A minibinder against an Oscillospiraceae HEPN domain protein

The target is a HEPN domain protein from Oscillospiraceae, and the sequence used may be just one domain of it. The binding site is a mostly helical surface, against which a 64-residue minibinder lays two helices.

Target sequence: MGSQSLSREWLDFAHMDLSSAEFLLGMHPLPVEIICYHCEQAAEKFLKAVLIYYGVEAPKTHDLVLLCKLCVQLDQSWEQMIDACVELSPYGVQVRYPSDMELNESDVSSALRACRKIGEFVQQQLDFGQSNAPEEFSGPNLSM

Starting binder: MTEKEKEEIKKALFDSLMDALDRSYEYAKRKNPELSPEELLKKAMAINAVMIPLFLKFMERIDQ

Predicted structure:
Amino acid sequence: MGSQSLSREWLDFAHMDLSSAEFLLGMHPLPVEIICYHCEQAAEKFLKAVLIYYGVEAPKTHDLVLLCKLCVQLDQSWEQMIDACVELSPYGVQVRYPSDMELNESDVSSALRACRKIGEFVQQQLDFGQSNAPEEFSGPNLSM
Amino acid sequence: MTEKEKEEIKKALFDSLMDALDRSYEYAKRKNPELSPEELLKKAMAINAVMIPLFLKFMERIDQ
């Protein structure tokens, strides 16, 4: 089955958006809107990786809350992520006018926190074997 | 991955790059309304300077 392979690619893709958000923290002037956008994009891709991991075809949608609710249908523990998804959802909307959304540095902090929370939960829920975990030597005589 | 799965993630990657550039351009335009389109594009590219090569490398890997 290829669903874990595709899920891993979507997870790597999500981390590219999160890395972009983190890189931009060092940029001046701080591009608040773009950082928050990347947090929302990373969250979407995190949730798509989950759906694919469980063999569900990811819908072609940008509705973060809908994606999270689909994850809840697969595993009730995803209810814990609904608030983070609601918080990030506005950042996926394209801003056309200067006054449509005014964001500040506290919005960046909140978006990164929400995005990282989702990413950490994905890591706890999905197991791809050795690729995500460093090898640990706990005993020289283990036979596996 | 199947060929269908490869095409879907490549399309998603391309669409993600275009969306990031478009949003960065519109952001730069709101912050610098006096700048030429060429100057605005340079600012949008600067916002995406690290992630564009990563996305392109990802695209190439998927084609392997």

At one end of the site, target L6, W10, F13 and M16 form a hydrophobic patch beside the acidic E9 and D12. Further along lie target F23, L24, M27 and I34, together with Y37, H38 and the loop around V93. All structures and binding outcomes here are computed, not measured. Each design modifies the best binder so far, called the parent.

1. The first design combines S16Y and R61Y. In the parent, S16 rests against target F13, and R61 forms salt bridges with target E9 and D12. Bearing both substitutions, the binder is predicted to bind far less strongly. No reliable pose emerges. Crowding at position 16 and loss of charge pairing at 61 are both plausible causes, and the starting binder remains the parent.

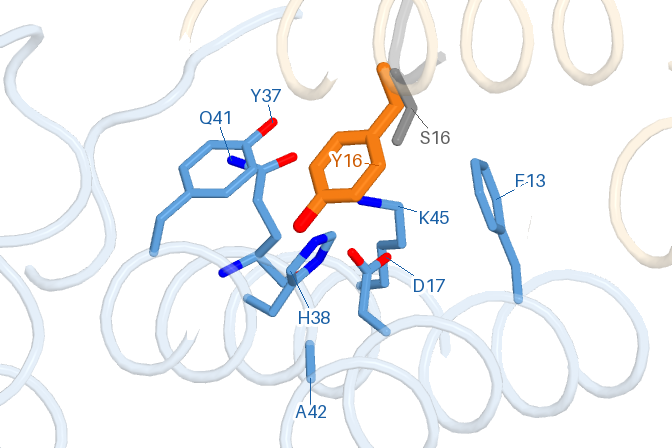
S16Y overlaid on the parent's pose near target F13, D17 and K45, with the old side chain gray, the new one orange and target residues blue. Throughout, dashed lines are the polar contacts of just the one model drawn; the text counts only contacts that most of the models share.

2. S16I changes only the serine beside target F13. Predicted engagement of the target wanes sharply, and the binder cannot be placed with confidence. Both larger replacements occur in poor designs, which suggests there is little room here.

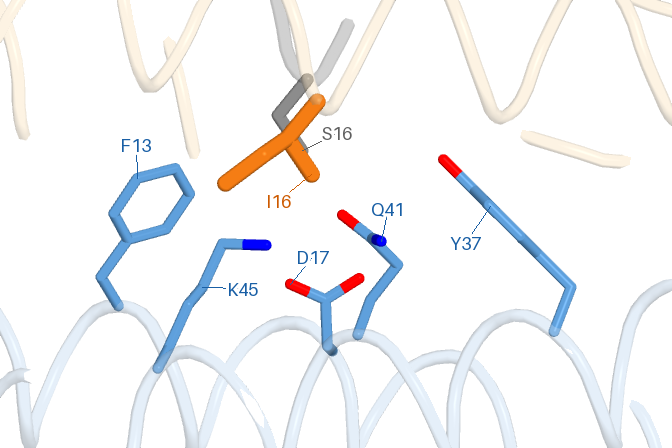
S16I overlaid on the parent's pose, with target F13, D17, Q41 and K45.

3. Consider A20S, at an alanine that only grazes target Y37 and H38. It tends to leave predicted binding alone. The new hydroxyl hydrogen-bonds to target H38, and binder D19 and D22 pair with target R96, but binder F55 loses target F13 and M16. These changes may offset one another, and the parent stays.

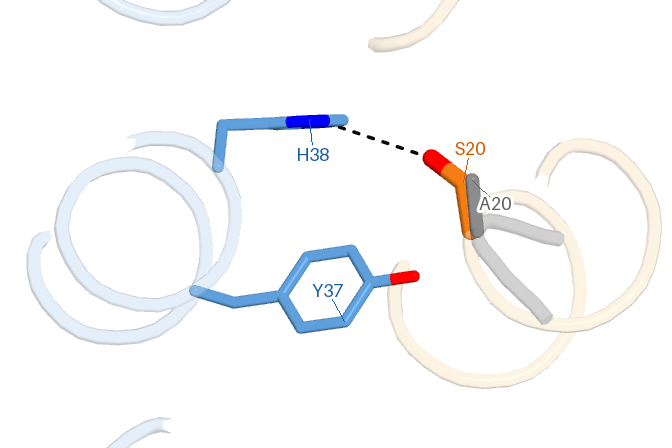
A20S beside target Y37 and H38.

4. I47R and F55L both alter the second helix, where I47 lies against target L24, M27 and I34, and F55 against target F13 and M16. The sequence containing them is predicted to bind far more loosely, with no dependable pose. A charge in a hydrophobic patch is probably costly, though the lost aromatic ring could also matter.

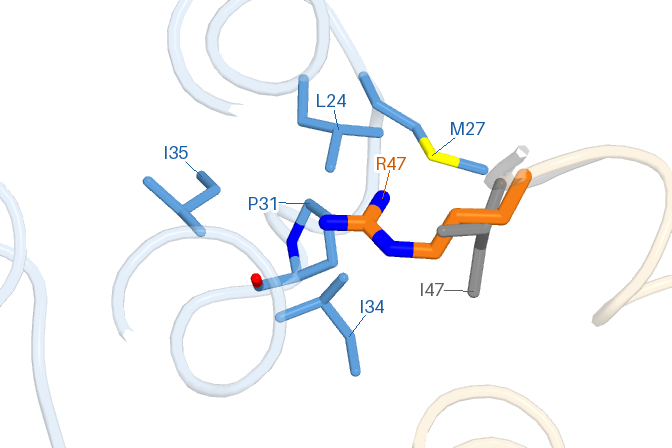
I47R overlaid on the parent's pose among target L24, M27 and I34.

5. D19Y replaces a first-helix aspartate that touches and hydrogen-bonds to target Y37. This variant is modelled as a far weaker binder than the parent. Its placement is uncertain, but tyrosine may be too large to reproduce the carboxylate's short polar contact.

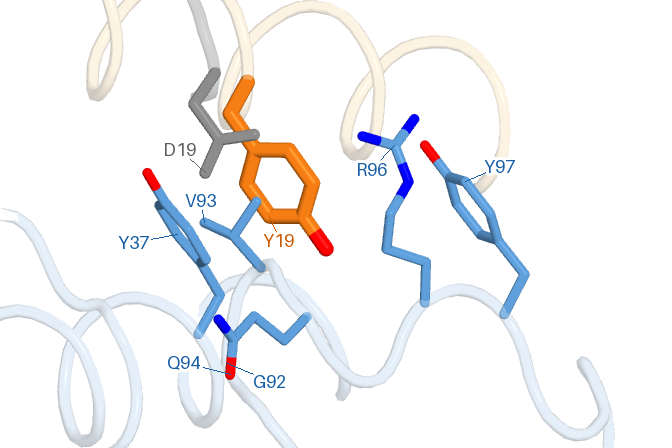
D19Y with target Y37, V93, Q94 and R96.

6. D19G removes the same side chain, the partner of target Y37, altogether. What it does, basically, is greatly reduce predicted binding. Glycine hardly reaches that tyrosine, and a new hydrogen bond from binder S16 to target D17 does not compensate. Since both larger and smaller residues fare badly, the aspartate's own chemistry probably matters; glycine may also loosen the helix.

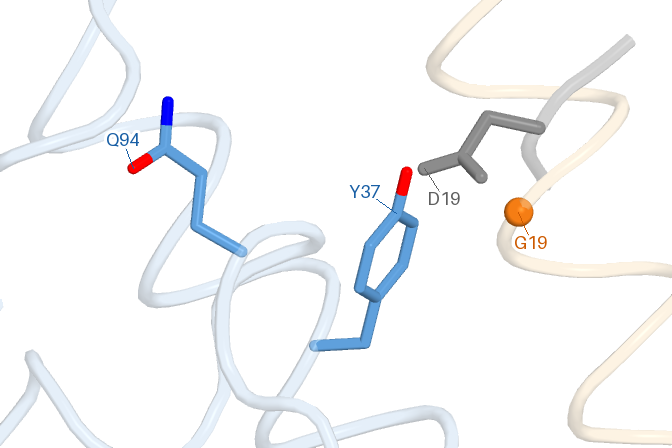
D19G near target Y37 and Q94.

7. S24F puts a ring where a first-helix serine just brushes target I34. With this substitution, the binder is expected to bind much less strongly. No convincing pose is found. A light contact need not mean spare room, and phenylalanine may simply not fit.

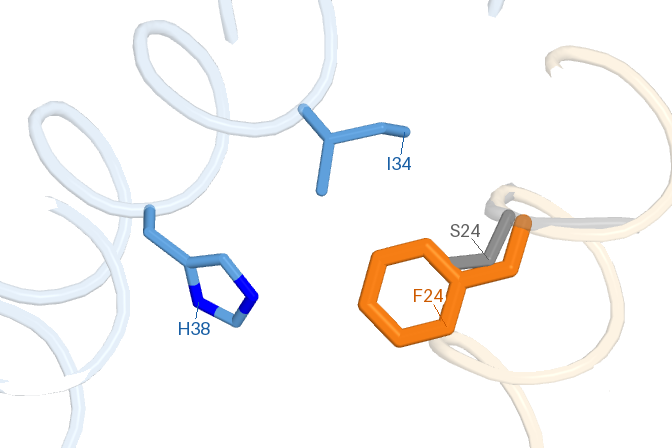
S24F overlaid on the parent's pose beside target I34 and H38.

8. R23W replaces an arginine that lies against target Y37 and hydrogen-bonds to the backbone of target G92 and V93. Computed engagement falls steeply, leaving the pose unresolved. The bulky, rigid indole probably cannot follow arginine's path between the tyrosine and the loop.

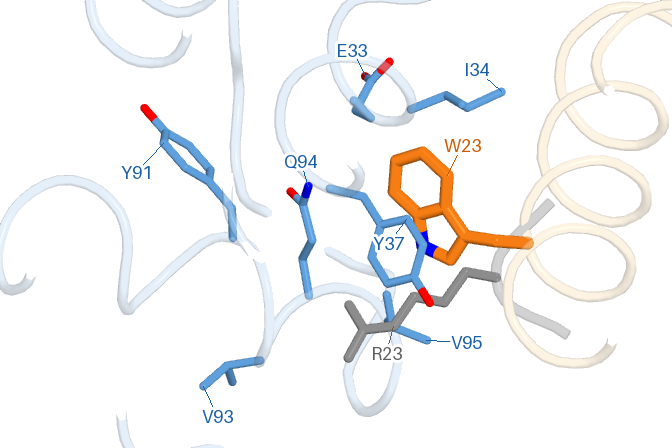
R23W with target I34, Y37, V93 and Q94.

9. Consider F58D, at a second-helix ring that contacts target E9, D12, F13 and M16. It is predicted to worsen binding greatly, and gives no trustworthy pose. The likely cost is twofold: hydrophobic packing disappears, and a negative charge arrives beside two target carboxylates.

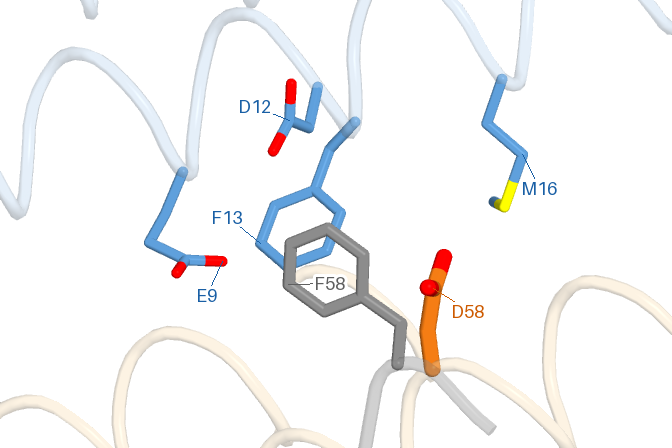
F58D facing target E9, D12, F13 and M16.

10. E5Q and I47V come together. Binder E5 sits against target L6, and I47 against target L24, M27 and I34. This sequence is predicted to bind more loosely. Binder Q5 now only skims target L6, while V47 keeps target L24 and M27 but loses I34, and several other contacts rearrange. Reduced packing at either position could be responsible.

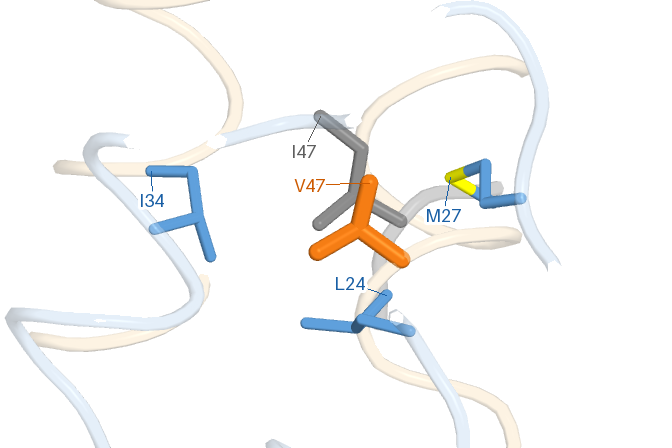
I47V with target L24, M27 and I34.

11. L13D changes a first-helix leucine that leans on target F13. The variant is a far weaker binder than the parent in the prediction, and has no settled pose. A short, negatively charged side chain probably covers the ring poorly and may be repelled by nearby target E9.

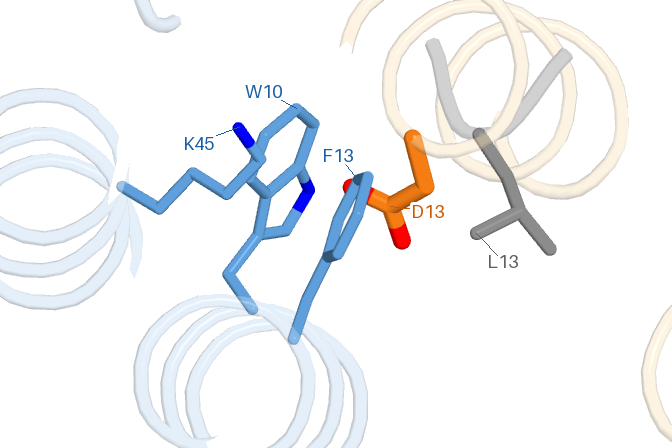
L13D overlaid on the parent's pose near target W10, F13 and K45.

12. A49Q lengthens a second-helix residue that has no consistent contact with the target. Its effect is to boost predicted binding. Glutamine reaches target F23, while binder L54 gains target M16 and binder I62 loses target E9. The longer side chain probably covers aromatic surface that alanine leaves exposed. This design becomes the parent.

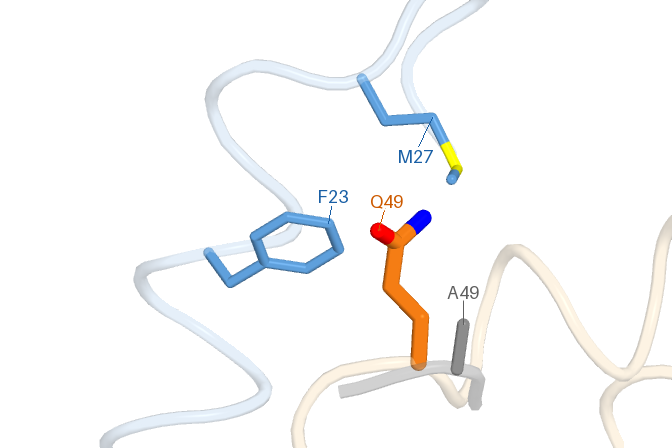
A49Q beside target F23 and M27.

13. A20F and Q49F replace the alanine lightly touching target Y37 and H38 and the glutamine on target F23. Carrying both, the binder is predicted to bind far less strongly. Binder F20 meets target H38, but the pose shifts, F49 finds no steady partner, and binder L54 leaves target M16. The ring at 20 may push the binder out of position, though the two effects cannot be separated.

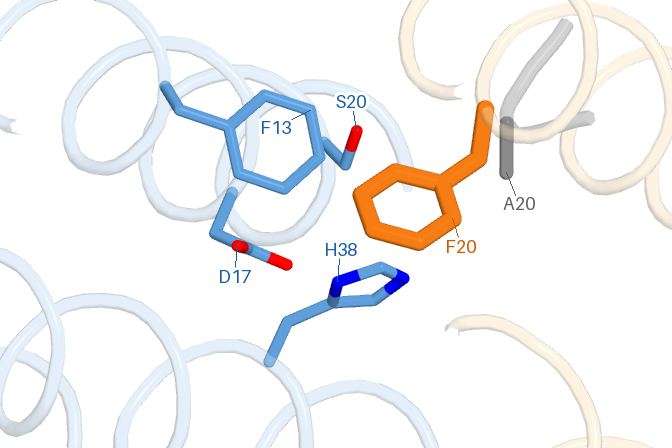
A20F with the parent overlaid on the new pose, near target F13, D17, S20 and H38.

14. L41A shortens a second-helix leucine that makes no persistent target contact. Predicted engagement remains about the same. Alanine makes no such contact either, consistent with a position outside the interface, and the substitution is not kept.

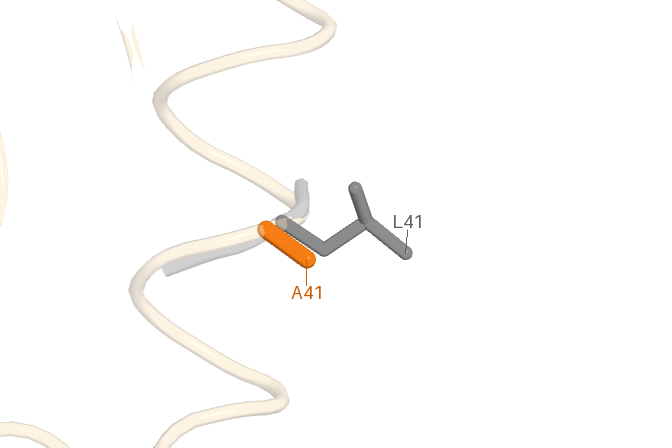
L41A, with no target residue close enough to be drawn.

15. Consider A20T with R23H. In this parent, A20 grazes target Y37 and H38, while R23 lies on target Y37 and hydrogen-bonds to the backbone of target V93. The pair tends to leave modelled binding alone. Binder T20 touches and hydrogen-bonds to target Y37, and H23 rests on target I34 and Y37. These contacts may make up for the lost backbone bond. Neither substitution is carried forward.

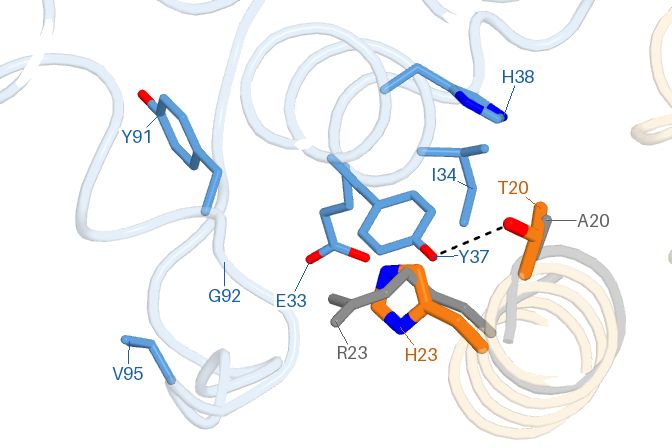
R23H and A20T with target I34, Y37 and H38.

16. L13M replaces the leucine, which in this parent contacts target F13 and M16. The resulting sequence is predicted to bind more tightly. Methionine keeps both partners. Elsewhere, binder S16 hydrogen-bonds to target K45 and binder V50 reaches target S19, while losses include the salt bridge from binder R30 to target E33. Methionine's flexibility may ease the fit, but the contacts do not clearly explain the gain. This becomes the parent, retaining A49Q.

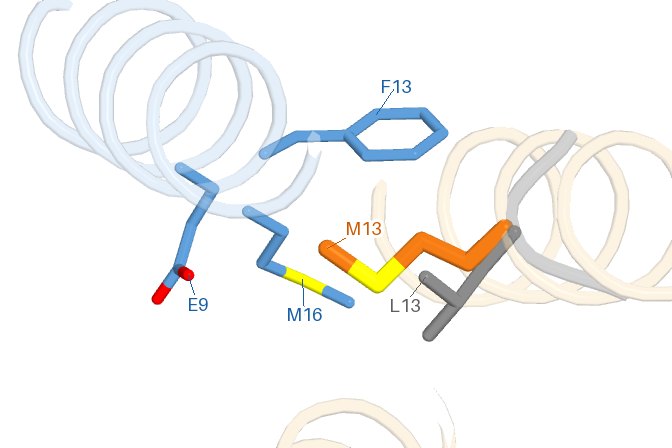
L13M with target E9, F13 and M16.

17. M51S shortens a second-helix methionine lying against target M16. The variant is computed to be a much weaker binder than the parent. Serine makes only glancing contact with target S20, and binder V50 loses target S19. A gap in the hydrophobic packing probably outweighs the contacts regained by binder I47, F58 and R61.

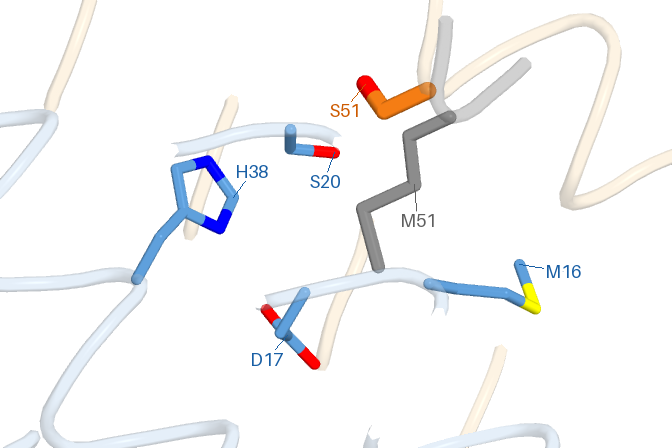
M51S near target M16, D17, S20 and H38.

18. I9A and A12S alter the early part of the first helix, where I9 contacts target L6, E9 and W10, and A12 also meets target W10. What the pair does is sharply reduce predicted binding, leaving no reliable pose. Less hydrophobic cover for the tryptophan is a likely reason, though neither substitution is tested alone.

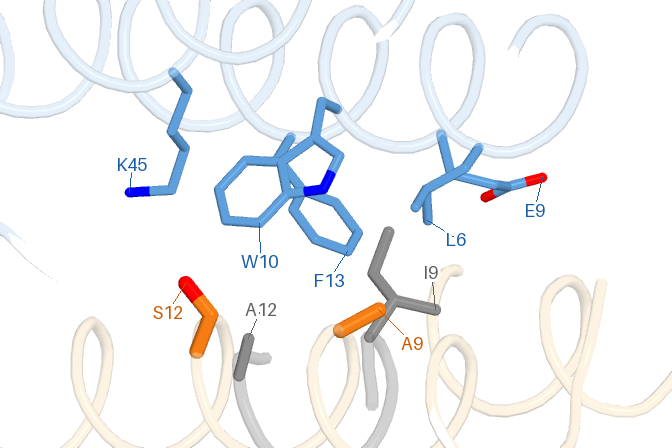
I9A and A12S with target L6, E9, W10 and F13.

19. M13R and A20S change the methionine on target F13 and M16 and the alanine skimming target Y37 and H38. Bearing these substitutions, the binder is predicted to bind more strongly. Binder R13 still lies against target F13 and adds both a salt bridge to target E9 and a hydrogen bond to its backbone. Binder S20 hydrogen-bonds to target H38, and binder A12 and F58 gain packing. Arginine plausibly helps by covering the ring with its aliphatic stem while its tip reaches the acid. A20S alone changes little in design 3, but the parent differs, so the credit belongs to the pair. Both are kept.

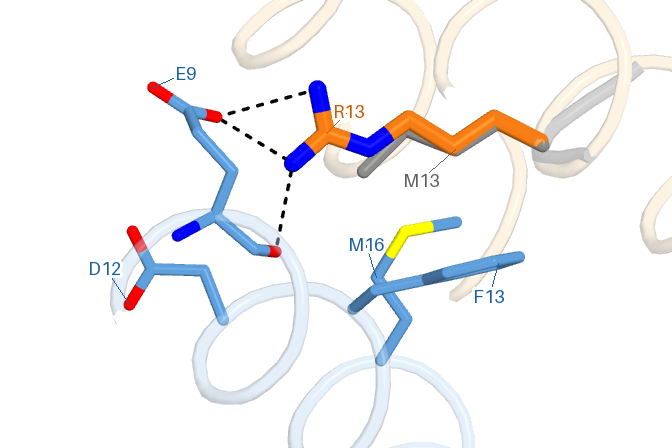
M13R with target E9, D12, F13 and M16.

Design 19 is the best overall, differing from the start by L13R, A20S and A49Q. It is predicted to bind far better than the starting binder, with a confidently modelled interface.

Final binder: MTEKEKEEIKKARFDSLMDSLDRSYEYAKRKNPELSPEELLKKAMAINQVMIPLFLKFMERIDQ

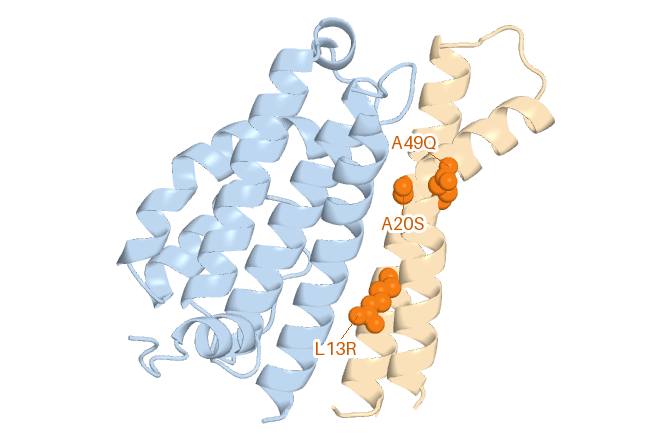
The final complex, with the target pale blue, the binder pale orange and side chains that differ from the start as orange spheres.

The predictions favor a binder that covers the target's hydrophobic patches and offers positive charge to their acidic edge. On the first helix, that means keeping I9 and A12 over target W10, and placing a long side chain at 13, methionine or arginine, against target F13. Small residues suit binder positions 16, 20 and 24, with the serines at 16 and 20 able to hydrogen-bond to target K45 and H38. Aspartate is preferred at 19, although it is not among the final design's steady contacts. Binder R23 spans target Y37 and the adjoining loop, and histidine is tolerated there alongside T20.

On the second helix, the predictions favor hydrophobic bulk at I47 against target L24 and M27, and at M51 and F58 around target M16. Binder Q49 extends the interface to target F23, and binder R61 pairs with target E9 and D12. They argue against aspartate at binder positions 13 or 58, bulky replacements at 16, 19 or 24, tryptophan at 23, and cutting back the side chains at 19 or 51.